Researcher: The target is an FMN-dependent NADH-azoreductase from an unclassified Pseudomonas: MGSVLVIRGSPRGERSHSRRLADAFLQVWQGANPQGRLTRREVGRGSLPHVSEAFIAAAFYPQPEARPLSMQADLALSDELVGELLEHPRLVISAPMYNFSVPSGIKAWVDHIVRLGLTFNTQLDNGVAQYQPLVQG

The starting design is a 76-residue minibinder: QYPRIRRFVLGLARLLGVDVDDPEKARVVSVNLEEAERILKEAAAKGDIDIVTIIVPGDESDDPETEVLLFLFRRN

The predicted pose of the binder on its target:
Amino acid sequence: MGSVLVIRGSPRGERSHSRRLADAFLQVWQGANPQGRLTRREVGRGSLPHVSEAFIAAAFYPQPEARPLSMQADLALSDELVGELLEHPRLVISAPMYNFSVPSGIKAWVDHIVRLGLTFNTQLDNGVAQYQPLVQG
Amino acid sequence: QYPRIRRFVLGLARLLGVDVDDPEKARVVSVNLEEAERILKEAAAKGDIDIVTIIVPGDESDDPETEVLLFLFRRN
Repeated sequence: MGSVLVIRGSPRGERSHSRRLADAFLQVWQGANPQGRLTRREVGRGSLPHVSEAFIAAAFYPQPEARPLSMQADLALSDELVGELLEHPRLVISAPMYNFSVPSGIKAWVDHIVRLGLTFNTQLDNGVAQYQPLVQG
Repeated sequence: QYPRIRRFVLGLARLLGVDVDDPEKARVVSVNLEEAERILKEAAAKGDIDIVTIIVPGDESDDPETEVLLFLFRRN
């Protein structure tokens, strides 16, 4: 019925229990949902750059429709990741717990998908900025 | 309880517009590997879970890594 996006955050390959558990779930889900699409996104093996000054300048450019081509290029990966997120109503994240939290690759992924005008917006309420999520389930 | 994982999950759920004020829609469970697999297979078959976080604690005599599986299921 819906598609599933799988975010793989483990730096370990075949030895990762979190990957094995996610794969077990996906096998059952796919059998029950043969029309559903699975998309896998690797973020745990050095796959994503950290956000940069150039990324921030592009992401918060005042008129998104007027971004220079260089800024569009700076956002290309983020746009791809957001597109994946928006096309998949179901999200599965698999990762080890490092330092009592998720590995840094997962945070890098989060930083790329938090996009003004795509996944959140702001509006003024009596002169005070308020943040609104734009992704709806 | 896993406060940093919980904070991450709640922040991500809020970003994604997933309602986290309903305790039956958002839960964190800590279970061994066999139980985790059972829960995940049941969740896959049912398809009606908004947020589930499954923690599989490490075993110092085998694999010390604690594993995290996070499911955020937005309704159609």

Where does it sit?

Modeller: The structures and binding outcomes here are all computed predictions, with none measured. The binder's third strand pairs its backbone with the target strand running through L91, I93 and A95. Its first helix covers hydrophobic target residues including M97, V102, I106 and V110, while its second lies against the target helix bearing L21, F25 and V28. An acidic binder loop reaches target R12.

Researcher: What happens with L40I/R75H?

Modeller: Binder L40, in the second helix, rests on target L21, and loop residue R75 grazes target G137. Predicted binding is essentially unchanged, so the starting design stays. I40 reaches both L21 and F25, while H75 finds no lasting partner. Position 40 seems to accept another aliphatic side chain of the same size.

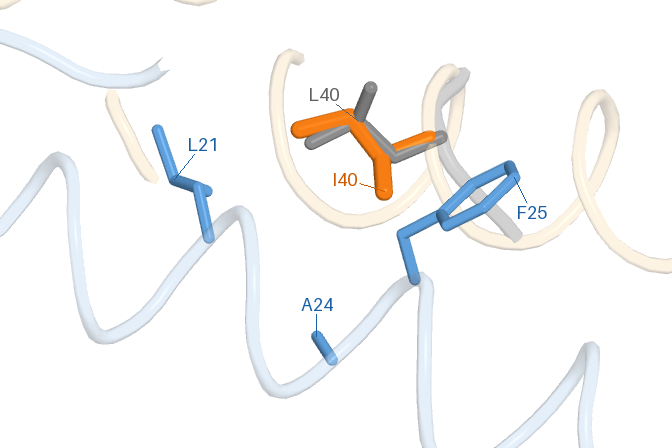
L40I beside target L21, A24 and F25, with the old side chain gray, the new one orange and target residues blue. Throughout, dashed lines are the polar contacts of just the one model drawn; only those that persist from model to model count as bonds in the text.

Researcher: And E67L, in the third strand?

Modeller: Binder E67 lies against target H17 and S18 and hydrogen bonds to S18. The mutant ranks about level with the start and is not kept. Leucine touches both residues without the hydrogen bond, suggesting that this bond is dispensable.

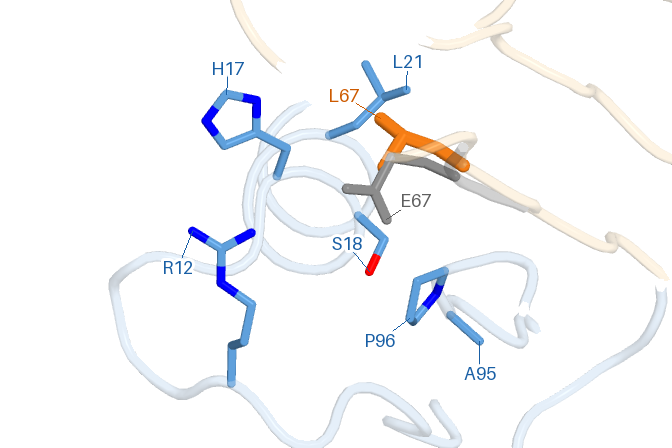
E67L near target H17, S18 and P96.

Researcher: How does I5Y/F73V fare?

Modeller: I5, in the binder's first helix, contacts target M97 and S101, and F73, in the third strand, meets target F25, R90 and V92. The pair underperforms in silico. Y5 retains its neighbours and adds a backbone hydrogen bond to target F100, but V73 only brushes target L91. Losing the ring's hydrophobic packing is a plausible cause, though neither change is tested alone.

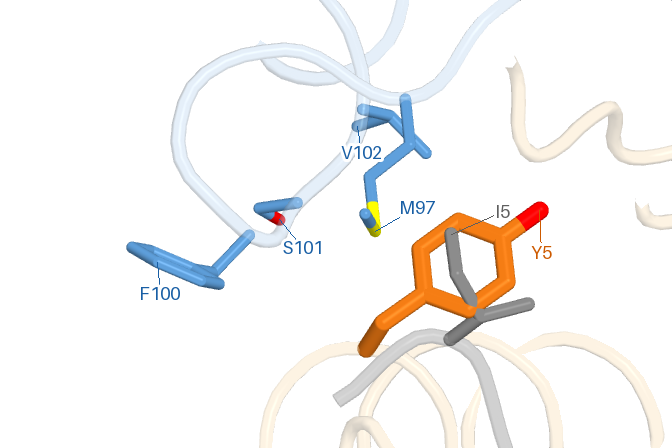
I5Y among target M97, F100, S101 and V102.

Researcher: What about E65Y/T66W in the acidic loop?

Modeller: Binder E65 makes a salt bridge with target R12 and a hydrogen bond to Y98, while T66 pairs its backbone with target M97. Predicted binding is reduced. Y65 still touches Y98 but has no charge to offer R12, and W66 lies on target H17, with binder E67 taking over the backbone bond. The lost charge pair and the added bulk may both contribute.

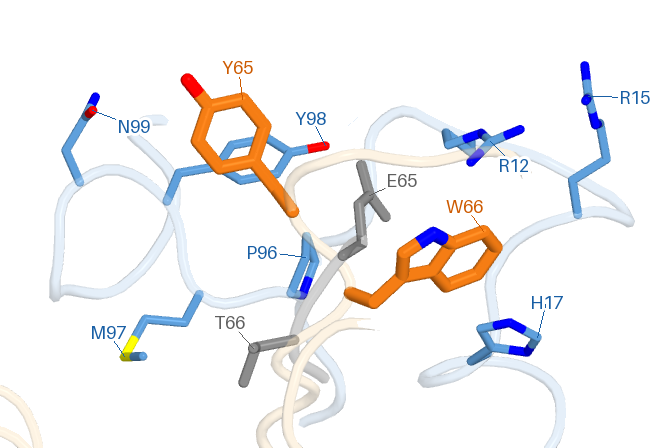
E65Y/T66W with target R12, H17, M97 and Y98.

Researcher: What does A43V do?

Modeller: A43, in the binder's second helix, is just within reach of target F25. The mutant ranks higher and becomes the best design so far. Valine also only grazes F25, so the local contacts do not explain the gain. Elsewhere, binder F8 picks up target I93 and binder L15 picks up T119, which may reflect a small adjustment in how the binder sits.

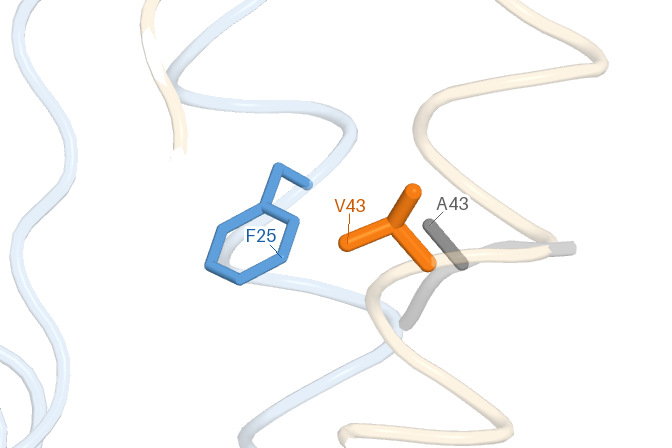
A43V next to target F25.

Researcher: With V43 carried forward, what comes of V43F/E65W?

Modeller: These replace the valine near target F25 and the glutamate paired with target R12. The combination is computed to be unfavorable. F43 gains no firmer contact with F25, W65 keeps only its packing against target Y98, and a salt bridge from binder E37 to target R20 disappears. Both mutants with an aromatic at 65 lose that residue's charge pair, but each carries another change that could be responsible.

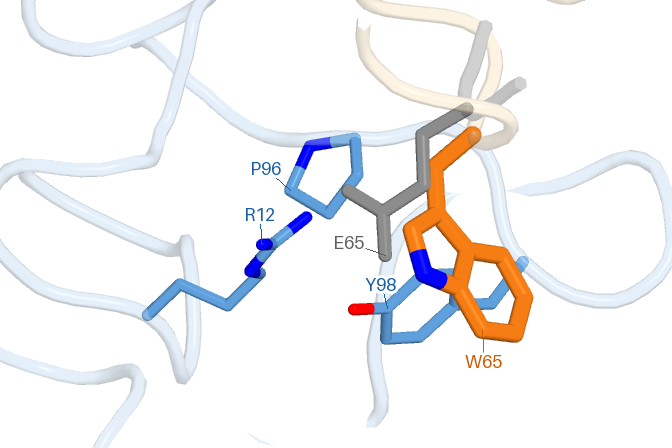
E65W near target R12, P96 and Y98.

Researcher: And E67L/R74K?

Modeller: Binder E67 contacts target H17 and S18. R74, near the binder's end, hydrogen bonds to the target backbone at L85, H88, P89 and Q136. Predicted binding is weaker. L67 keeps its packing, but K74 retains only the backbone-to-backbone bond with P89. Since E67L alone is neutral in the starting design, R74K is the likelier cause: lysine cannot span several carbonyls as arginine's broad guanidinium group does.

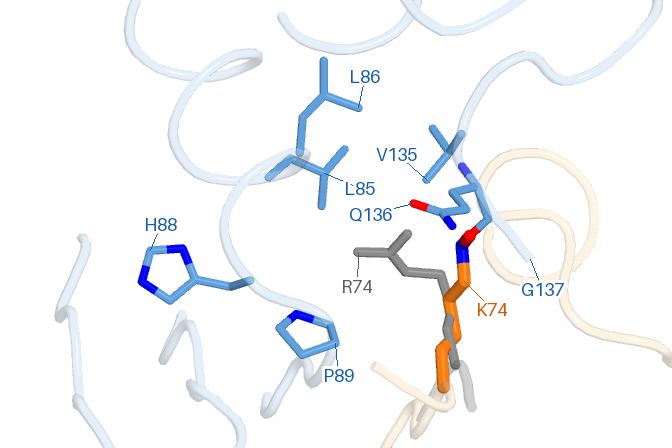
R74K with target L85, H88, P89 and Q136.

Researcher: What is the effect of R27K?

Modeller: R27, in the binder's first strand, has no persistent contact with the target. The mutant ranks lower. K27 has none either, although hydrogen bonds from binder D62 to target H17 and from binder R74 to target L85 disappear. Any effect is presumably indirect, and the contacts give no clear reason.

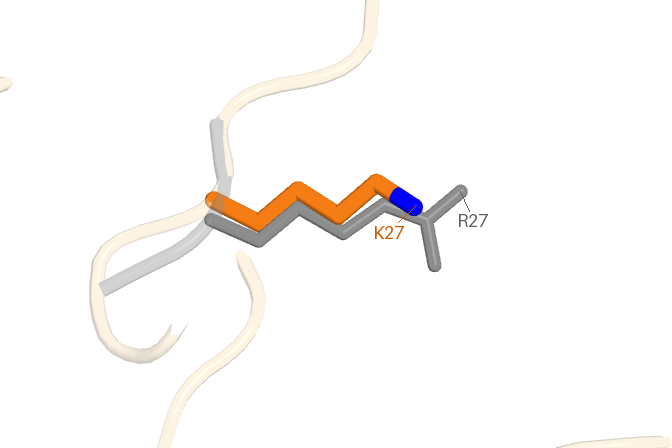
R27K, with no target residue near enough to be drawn.

Researcher: How about Y2L/L70M?

Modeller: Y2, in the binder's opening loop, leans on target M97, and L70, in the third strand, both packs and pairs its backbone with target I93. This mutant underperforms in silico. L2 loses steady contact, and M70 merely skims target V92 and I93 without the backbone bond. Either loss could account for the result.

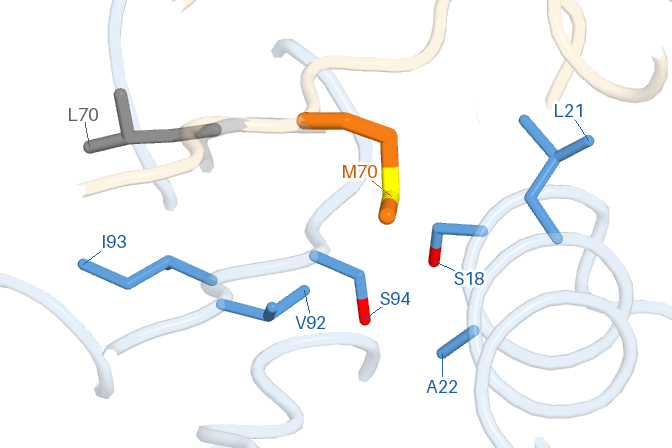
L70M near target V92, I93 and S94.

Researcher: And Y2L/L15W?

Modeller: Besides the tyrosine on target M97, this replaces a first-helix leucine touching target I113, V114 and T119. Predicted binding is much weaker. L2 again has no steady partner, W15 keeps the leucine's neighbours, and binder F8 and L12 lose target I93 and W109 respectively. The bulky indole may unsettle the helix, though its effect cannot be separated from that of Y2L.

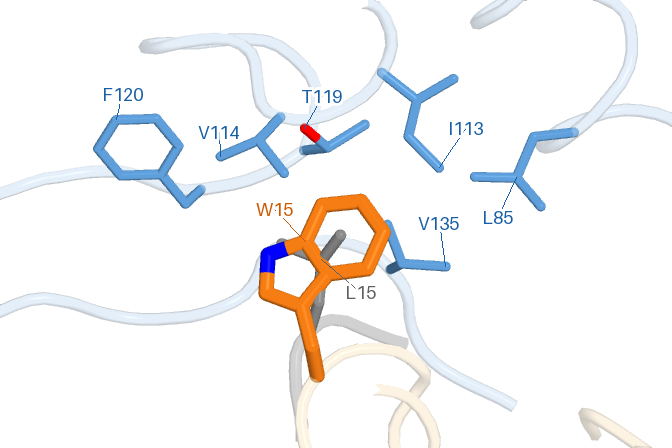
L15W among target I113, V114 and T119.

Researcher: What does reversing a charge with R75E do?

Modeller: Binder R75 has only a glancing contact with target G137. Predicted binding is about the same, and arginine stays. E75 just brushes target Q136, so charge here appears to matter little in this arrangement.

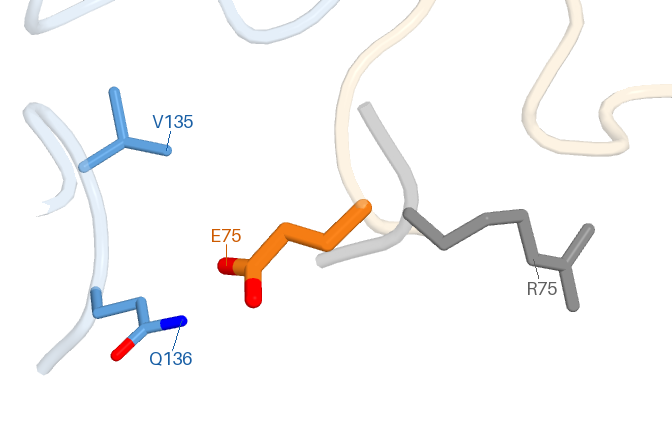
R75E beside target V135 and Q136.

Researcher: What about A45M?

Modeller: A45, in the binder's second helix, scarcely reaches target V28. The change is computed to be roughly neutral and is not carried forward. Methionine does settle against V28, but that contact may be too modest to repay restraining a flexible side chain.

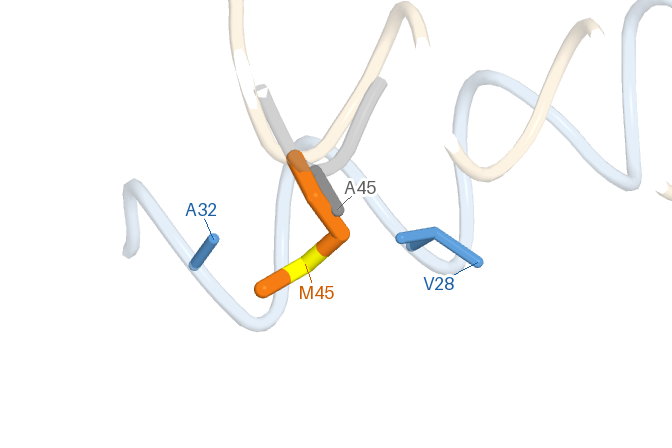
A45M with target V28 and A32.

Researcher: And D63Q?

Modeller: D63, in the binder's acidic loop, forms a salt bridge with target R12 and rests against H17. Predicted binding is reduced. Neutral glutamine loses the bridge and hardly meets H17, and the neighbouring binder D62 loses its hydrogen bond to H17. This single change suggests that negative charge near R12 is useful.

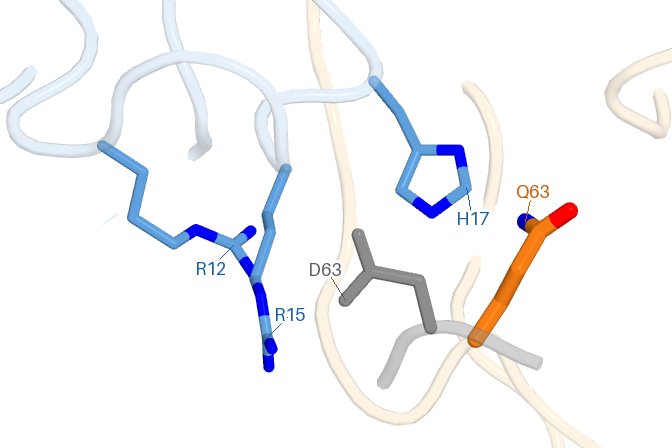
D63Q near target R12, R15 and H17.

Researcher: What happens with L69V/L70F?

Modeller: Both sit in the binder's third strand, L69 against target L21 and S94, and L70 paired with target I93. The mutant outperforms the best design so far by a wide margin in silico and takes its place. The binder shifts, and neither V69 nor F70 holds a steady target contact. Its second strand now does the pairing, with D50, V52, I54 and V56 bonding to the backbone of target L91, I93 and A95. The changes may favor this arrangement or disfavor the old one, and neither can take the credit alone.

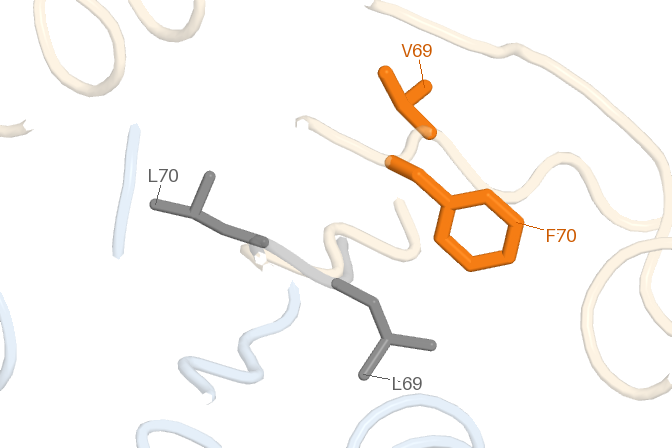
L69V/L70F with the old binder laid onto the new pose and no target residue close enough to be drawn.

Researcher: Building on A43V/L69V/L70F, how does L40F do?

Modeller: Binder L40 now contacts target L21 and F25. The mutant ranks far lower. Phenylalanine touches the same pair, but the binder moves, and its first helix loses contacts with target K107, V110 and V135. With isoleucine tolerated in the earlier pose, the likely problem is the ring's size and shape between two packed helices.

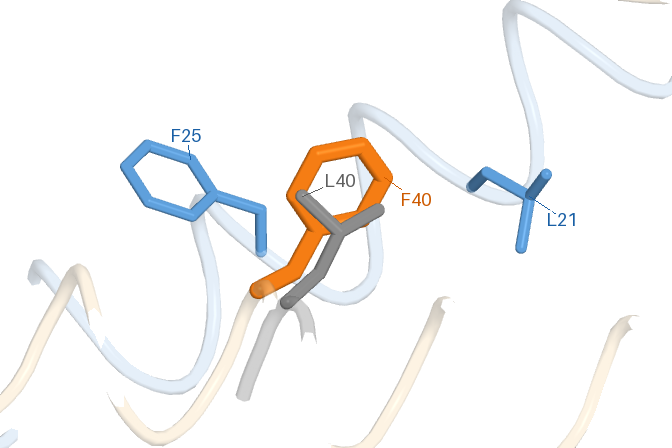
L40F against target L21 and F25.

Researcher: And D59E?

Modeller: In this pose, binder loop residue D59 hydrogen bonds to target S10, S16 and S18, and to the backbone of H17 and S18. Predicted binding is essentially unchanged, so aspartate stays. Glutamate preserves the bonds to the serines, suggesting that this polar site at the start of a helix accepts a carboxylate of either length.

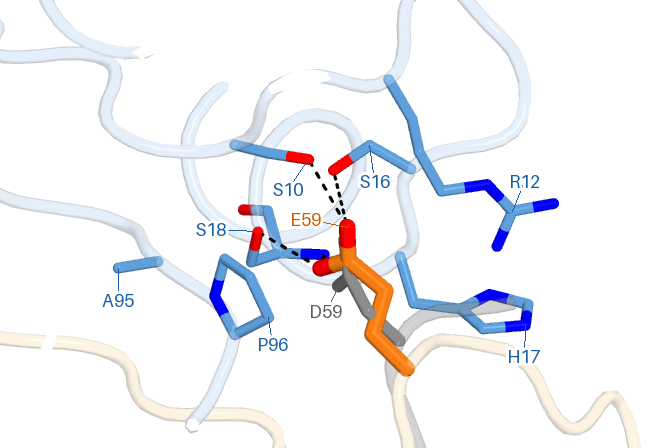
D59E among target S10, S16, H17 and S18.

Researcher: What does A44Y do?

Modeller: A44, in the binder's second helix, nestles against target F25, V28 and W29. The change is computed to be strongly unfavorable. Tyrosine keeps those neighbours and adds target A32, but the binder shifts and gives up first-helix contacts, as with L40F. A small residue here probably lets the helices approach closely.

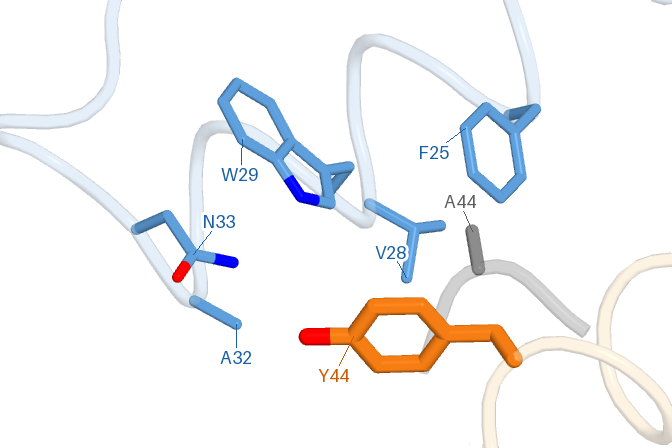
A44Y with target F25, V28, W29 and A32.

Researcher: Which design is best overall?

Modeller: The one carrying A43V/L69V/L70F, which ranks far higher than the start and has a confidently predicted interface: QYPRIRRFVLGLARLLGVDVDDPEKARVVSVNLEEAERILKEVAAKGDIDIVTIIVPGDESDDPETEVVFFLFRRN

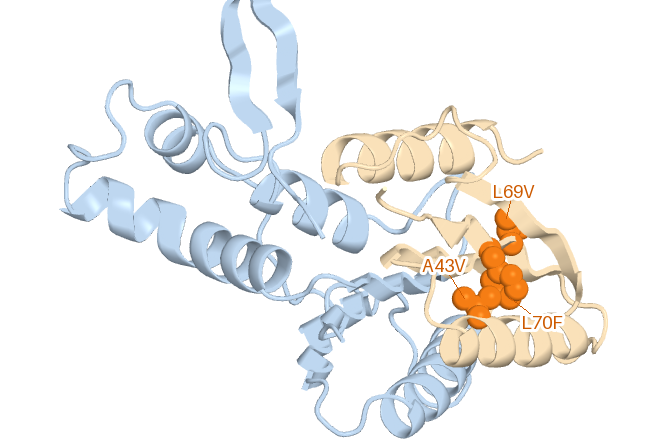
The whole final complex, with the target pale blue, the binder pale orange and the side chains that differ from the start as orange spheres.

Researcher: So what does this target want from a binder?

Modeller: The predictions favor a strand paired with target L91 to A95, with hydrophobic helices alongside. In the best design, binder I51, V52, I54 and V56 supply branched aliphatic packing along that strand, and D50 forms a salt bridge with target R90. V69 and F70 together accompany this pose without steadily touching the target. On the first helix, hydrophobic I5, F8, L12 and L15 cover target M97, V102, V110 and V114, with Y2 also on M97. Many of these roles rest on modelled contacts alone.

Facing target L21, F25, V28 and W29, the predictions favor an aliphatic residue at binder position 40, valine at 43 and a small alanine at 44. At the polar end they favor acidic side chains: aspartate or glutamate at 59 for the target's serines, and an acid near target R12, supplied by E60 in the final pose.

They disfavor aromatic bulk at 40 and 44, and possibly at 15. The earlier pose also cautions against removing the charge facing R12 or replacing an arginine that bonds to the target's backbone. A larger side chain can touch more of the target and still reduce predicted binding, so each change needs judging across the whole interface.